Scientist: The target is a HigA family addiction module antidote protein from unclassified Candidatus Rokubacteria.

Target sequence: MKPRHPIHPGEILLEEFLRPAGLHQRQLAAKLGWTAAKLNELVKGKRGVTADSALDLAKALGTSPELWMNLQMMWDLRRAEIRRKAS

Starting nanobody, numbered sequentially along the chain: DVQLVESGGGLVQPGGSLRLSCAASGDIFLILRNGWYRQAPGKQRELVATIIYSGRTNYADSVKGRFTISRDNAKNTVYLQMNSLRPEDTAVYYCNARIVDGSSRIRHYWGQGTLVTVSS

In silico complex, binder last:
């Protein structure tokens, strides 16, 4: 049975916030004061969540900023664990 | 490992009320969605109500205005307040949750169910 990959904060953002609300990335980026590229990189898992980004997301989406920081922390930790076991 | 446990079922007269609880325990980082489903004997399980992380709710048409889903995040517990109960509400009620566990994985969990009987 193959292990499941850890969830990136961007996947939570896309699948649990954007898609259910019918919000386009462009609309959210404008609300956040972000470039479209910054948001797209987050959604695709190419960019992590910083504390500043977590505060912006929390305000725009009605979450706590800790939600995003904890998702990022768990992503980083789980990825490191997988890397270390694979070596 | 996560476990969901329903409680609060029982026998009640038509027009009465019950409050169901579903407590989640175990390896939980975040509950993304809670749901209540029900299954009457010989019928398919049907959705009753959902609540997502942001607090937005959704209800089956058959229960709108009578049932209310709510959540206490500090207790990892979801509730279903059932008012104006009817005999057709008789079913086993199951809670469901979509959960990010401590390994940062999304999984779906079901409780064992609690019986609600509405009869005169």
């Amino acid at each position: 049975m193959k292990p499941r990959h850890p969830i990136h904060p961007g996947e939570i953002l896309l699948e649990e916030f954007l898609r259910p609300a019918g919000l386009h990335q462009r609309q959210l980026a404008a609300k956040l004061g972000w470039t479209a590229a910054k948001l797209n990189e987050l959604v695709k898992g190419k960019r992590g969540v910083t504390a500043d980004s977590a505060l912006d997301l929390a305000k725009a989406l009605g979450t706590s900023p800790e939600l995003w920081m904890n998702l990022q922390m768990m992503w980083d930790l789980r990825r490191a664990e997988i890397r270390r076991k694979a070596s | 490992d996560v476990q969901l446990v329903e409680s609060g079922g029982g026998l009640v007269q038509p027009g009465g009320s019950l409050r169901l609880s579903c407590a989640a325990s175990g390896d939980i980082f975040l509950i993304l969605r809670n749901g209540w489903y029900r299954q009457a004997p010989g019928k398919q399980r049907e959705l009753v109500a959902t609540i997502i992380y942001s607090g937005r709710t959704n209800y089956a048409d058959s229960v709108k205005g009578r049932f209310t889903i709510s959540r206490d995040n500090a207790k990892n517990t979801v509730y279903l307040q059932m008012n104006s109960l009817r005999p057709e509400d008789t079913a086993v009620y199951y809670c469901n949750a979509r959960i990010v566990d401590g390994s940062s994985r999304i999984r779906h969990y079901w409780g064992q169910g609690t019986l609600v009987t509405v009869s005169s």

All structures and outcomes here are model predictions, untested by experiment.

The first variant is Y53R, in the nanobody's CDR2. The tyrosine rests against the target's F17, T63 and L67. What does arginine do there?

Colleague: It is predicted to impair binding, so the starting design remains the current lead. The variant has no reliable placement on the target, so its contacts can't be read. A charged group probably suits this largely hydrophobic patch poorly.

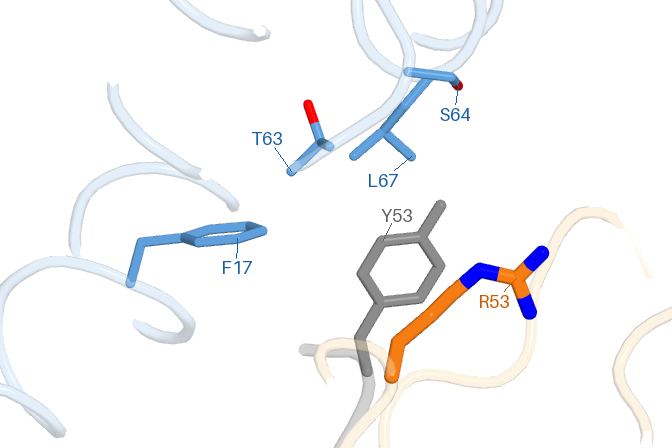
Y53R laid onto the earlier design's pose, with the old side chain gray, the new one orange and target residues F17, T63, S64 and L67 blue. The close-ups each come from a single predicted structure, whose polar contacts are dashed; the text goes by what most predictions agree on, which may be fewer bonds.

Scientist: What about Y53L, replacing the same tyrosine with leucine?

Colleague: That is predicted to improve binding greatly, and it becomes the current lead. L53 lies against the target's E16 and F17. Elsewhere, the binder's S54 meets target F17, its V100 meets target I7, and its G102 backbone hydrogen-bonds to target R78. A smaller hydrophobic side chain may let the whole nanobody settle more snugly.

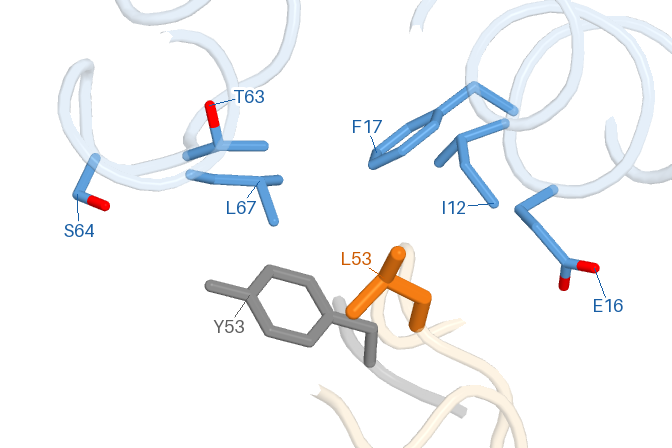
Y53L with target residues I12, E16, F17, T63, S64 and L67.

Scientist: In CDR1, F29 contacts the target's N70, L71 and M74. How does F29V fare?

Colleague: Valine is predicted to impair binding severely, and F29 stays. No dependable bound arrangement emerges. My inference is that valine is too short to cover the stretch of helix that the phenyl ring spans.

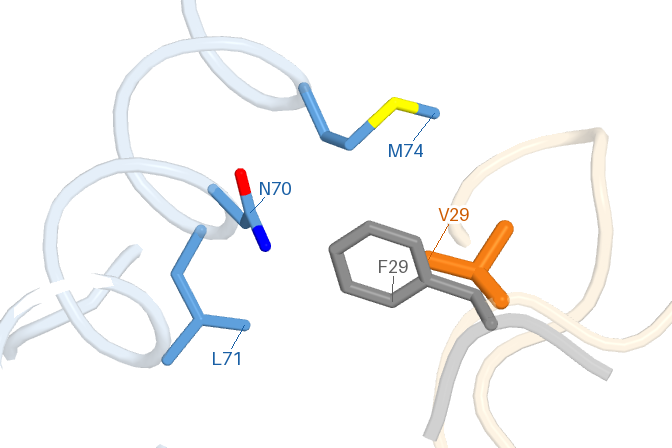
F29V beside target residues N70, L71 and M74.

Scientist: The binder's S54 now touches target F17. What happens with S54V?

Colleague: The mutation is predicted to impair binding greatly, so it is dropped. V54 still touches target F17, but in CDR3, V100 loses its contact with target I7, while S104 gains a backbone-to-backbone hydrogen bond with that residue. The branched side chain may nudge the nanobody into a less favorable position.

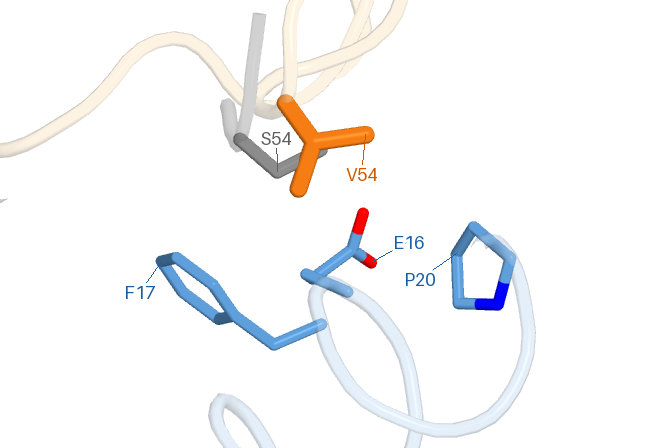
S54V with target residues E16, F17 and P20.

Scientist: Further along CDR2, R56 leans on the target's A21. What does R56A do?

Colleague: Predicted binding is essentially unchanged, and the current lead keeps R56. Alanine makes no consistent contact with the target, which suggests that the arginine's contact contributes little.

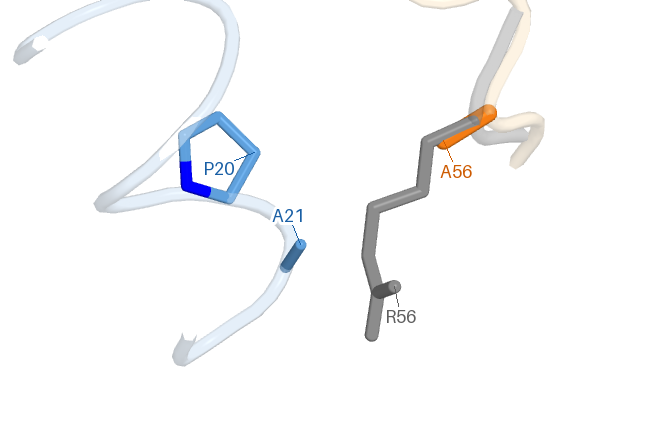
R56A near target residues P20 and A21.

Scientist: Back at the binder's S54, against target F17, what about S54T, which retains a hydroxyl?

Colleague: Threonine is also predicted to impair binding greatly, so serine stays. The contact with target F17 persists, and target I7 again loses the binder's V100 and gains a backbone hydrogen bond with its S104. Threonine and valine both branch at the beta carbon, so the likely problem is bulk near the backbone, which a hydroxyl doesn't offset.

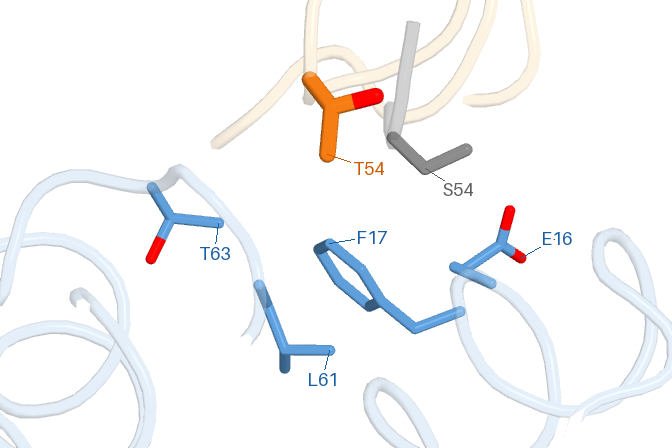
S54T with target residues E16, F17, L61 and T63.

Scientist: In CDR3, I106 sits against the target's I7. How does I106L compare?

Colleague: It is predicted to impair binding sharply, and I106 is retained. Leucine only grazes target I7. The two side chains have the same size and similar hydrophobicity, so this contact seems to depend on where the branch falls.

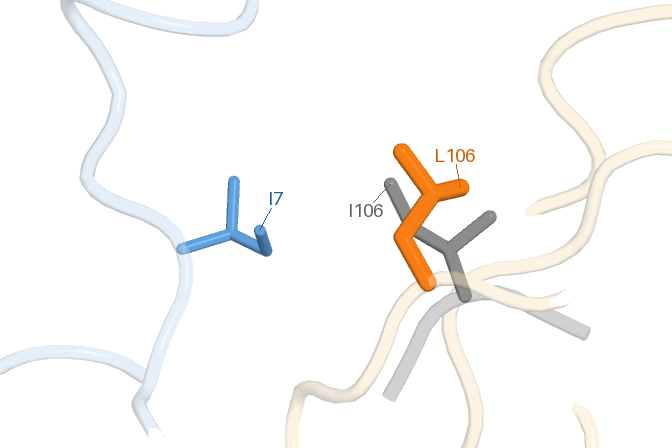
I106L beside target residue I7.

Scientist: Also in CDR3, G102 hydrogen-bonds through its backbone to target R78. What comes of G102R?

Colleague: This variant is predicted to improve binding and becomes the current lead, carrying Y53L+G102R. R102 keeps the backbone bond. Meanwhile, the binder's R105 no longer lies against target R4, which separates two positive charges. That relief may help, as may a stiffer loop without glycine, but no new side-chain contact explains the gain.

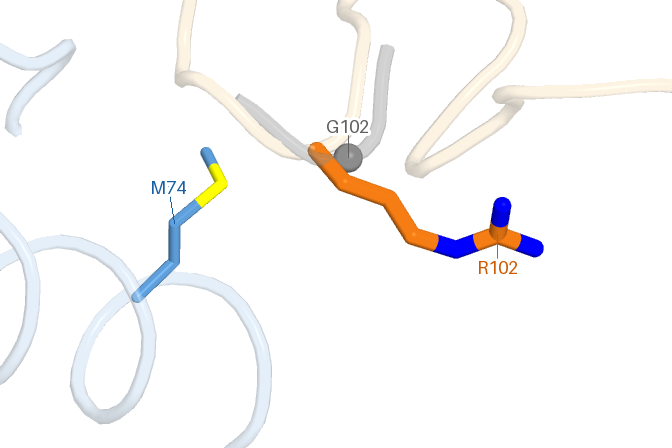
G102R with target residue M74.

Scientist: The binder's L53 contacts target E16 and F17. What if it becomes methionine, L53M?

Colleague: Methionine is predicted to impair binding heavily, so leucine stays. M53 reaches the target's I12 and L67 instead. The binder's L30 picks up target L71, and its S104 loses target M74. The longer, flexible chain apparently settles elsewhere and gives up the fit that leucine provides.

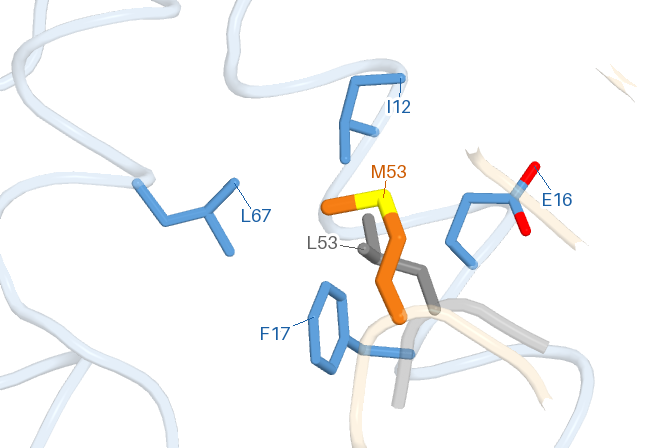
L53M among target residues I12, E16, F17 and L67.

Scientist: And L53F, putting a ring where leucine meets target E16 and F17?

Colleague: That too is predicted to impair binding greatly and is not kept. Its position on the target is too uncertain to assign contacts. Since tyrosine also does much worse than leucine, the site probably favors a compact, branched aliphatic group over a ring.

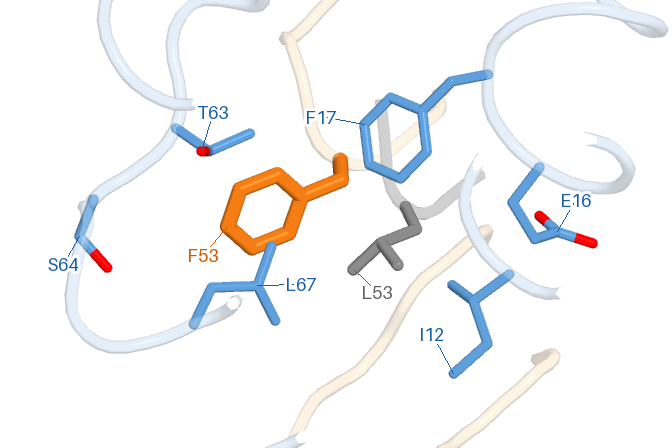
L53F with target residues I12, E16, F17, T63, S64 and L67.

Scientist: Next door in CDR2, I52 rests on the target's P20. What does I52L give?

Colleague: It is predicted to improve binding, making I52L+Y53L+G102R the current lead. L52 still rests on target P20, and the binder's R33 gains a hydrogen bond to the backbone of target E15. Moving the branch may permit a small adjustment that favors this bond. The gain comes even though the binder's R105 is again near the like-charged target R4.

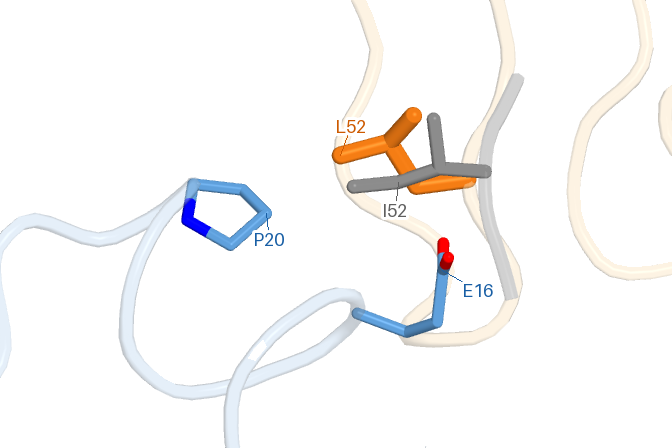
I52L beside target residues E16 and P20.

Scientist: D101 in CDR3 only brushes the target's M74. Does reversing its charge with D101R matter?

Colleague: Binding is predicted to stay about the same, so D101 remains. Arginine makes similarly marginal contact with target M74. The position probably lies too far out for either charge to count.

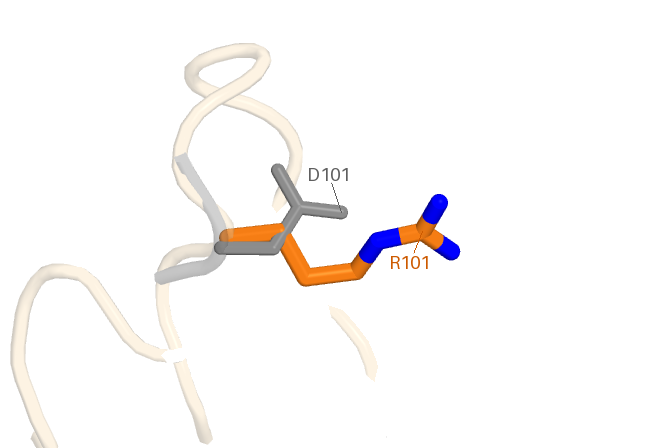
D101R, with no target residue close enough to be drawn.

Scientist: Returning to the binder's F29, on target N70, L71 and M74, what does adding a hydroxyl with F29Y do?

Colleague: Tyrosine is predicted to impair binding, and the current lead is unchanged. Y29 hydrogen-bonds to the backbone of target N70 and still contacts N70 and M74, but loses target L71. The new bond apparently doesn't repay the lost hydrophobic contact.

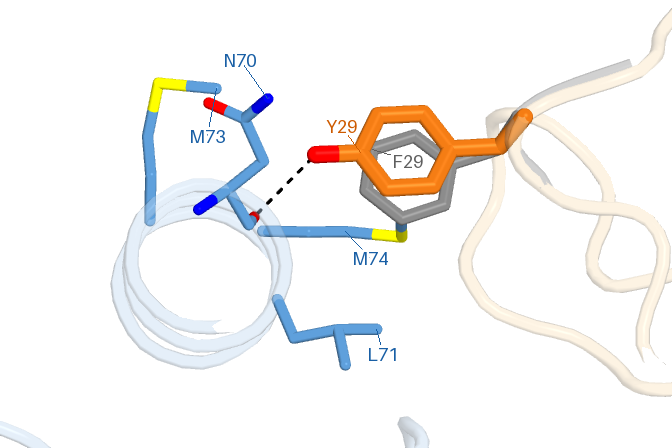
F29Y with target residues N70, L71, M73 and M74.

Scientist: How about F29W, offering those same three target residues a larger ring?

Colleague: The larger ring is predicted to impair binding as well, so phenylalanine stays. W29 touches the target's N70, M73 and M74. Both alternative aromatics lose target L71, which suggests that phenylalanine has the shape to reach it.

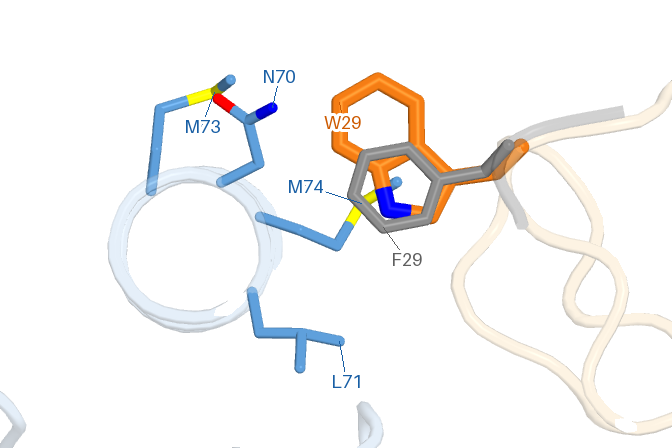
F29W with target residues N70, L71, M73 and M74.

Scientist: S103 in CDR3 makes only glancing contact with target R78. What follows from S103R?

Colleague: There is no appreciable change in predicted binding, and serine is kept. R103 forms a salt bridge with target E81, makes a backbone hydrogen bond to target H5 and lies along target R78. The binder's R105 is also no longer close in charge contact with target R4. Repulsion from target R78 may cancel these gains.

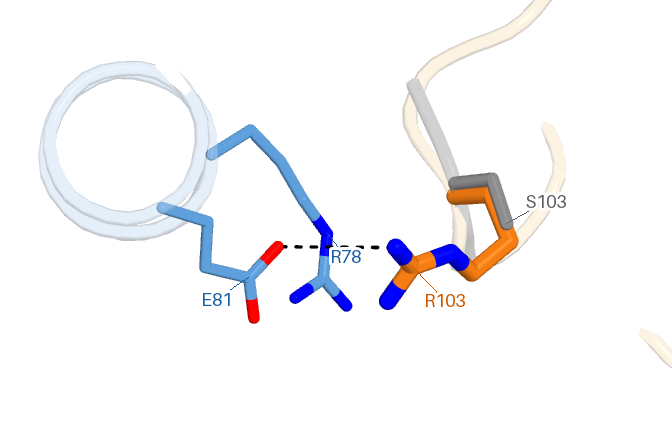
S103R near target residues R78 and E81.

Scientist: The binder's R102 bonds through its backbone to target R78. What about R102K?

Colleague: Lysine leaves predicted binding about level, so R102 stays. K102 makes the same backbone bond. Arginine's particular head group seems unnecessary, though this doesn't distinguish a benefit of positive charge from a benefit of replacing glycine.

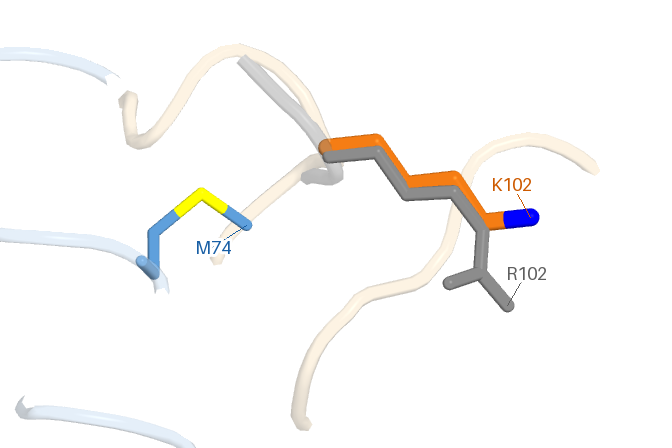
R102K with target residue M74.

Scientist: Which design comes out best overall?

Colleague: I52L+Y53L+G102R, which is predicted to improve binding greatly over the start and has a confidently modelled interface.

Its sequence is: DVQLVESGGGLVQPGGSLRLSCAASGDIFLILRNGWYRQAPGKQRELVATILLSGRTNYADSVKGRFTISRDNAKNTVYLQMNSLRPEDTAVYYCNARIVDRSSRIRHYWGQGTLVTVSS

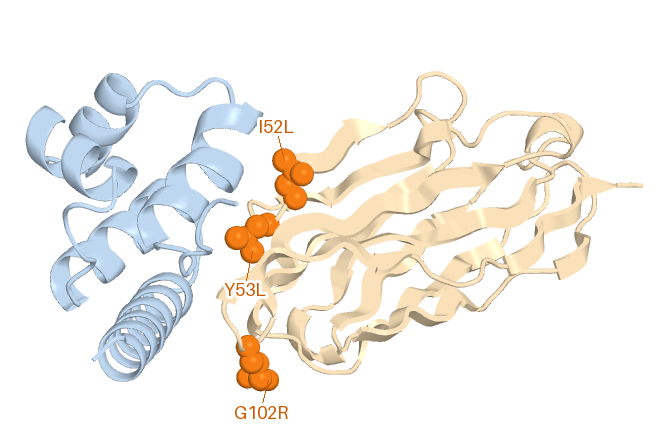
The whole final complex, with the target pale blue, the binder pale orange and the side chains changed by I52L+Y53L+G102R as orange spheres.

Scientist: So what does this target want from a binder?

Colleague: The predictions favor closely fitted hydrophobic side chains in three places. In CDR1, they favor phenylalanine at 29 against target N70, L71 and M74, with the neighboring L30 on target L67. In CDR2, they favor leucine at 52 on target P20, leucine at 53 on target E16 and F17, and a small serine at 54. In CDR3, they favor isoleucine at 106, which shares target I7 with the binder's V100.

Polar contacts accompany these in the model. The binder's R33 bonds to the backbone of target E15 and forms a salt bridge with target E16, and its S104 hydrogen-bonds to target R4 and I7, though neither binder position is varied. At binder position 102, whose backbone bonds to target R78, arginine is preferred to glycine, and lysine serves about equally.

The predictions argue against valine, tyrosine or tryptophan at binder position 29, arginine, methionine or aromatic rings at 53, beta-branched residues at 54, and leucine at 106. The charge changes at 56, 101 and 103 make little predicted difference, even where they add contacts. Shape appears to matter more: swapping isoleucine for leucine is predicted to improve binding at 52 and to impair it greatly at 106.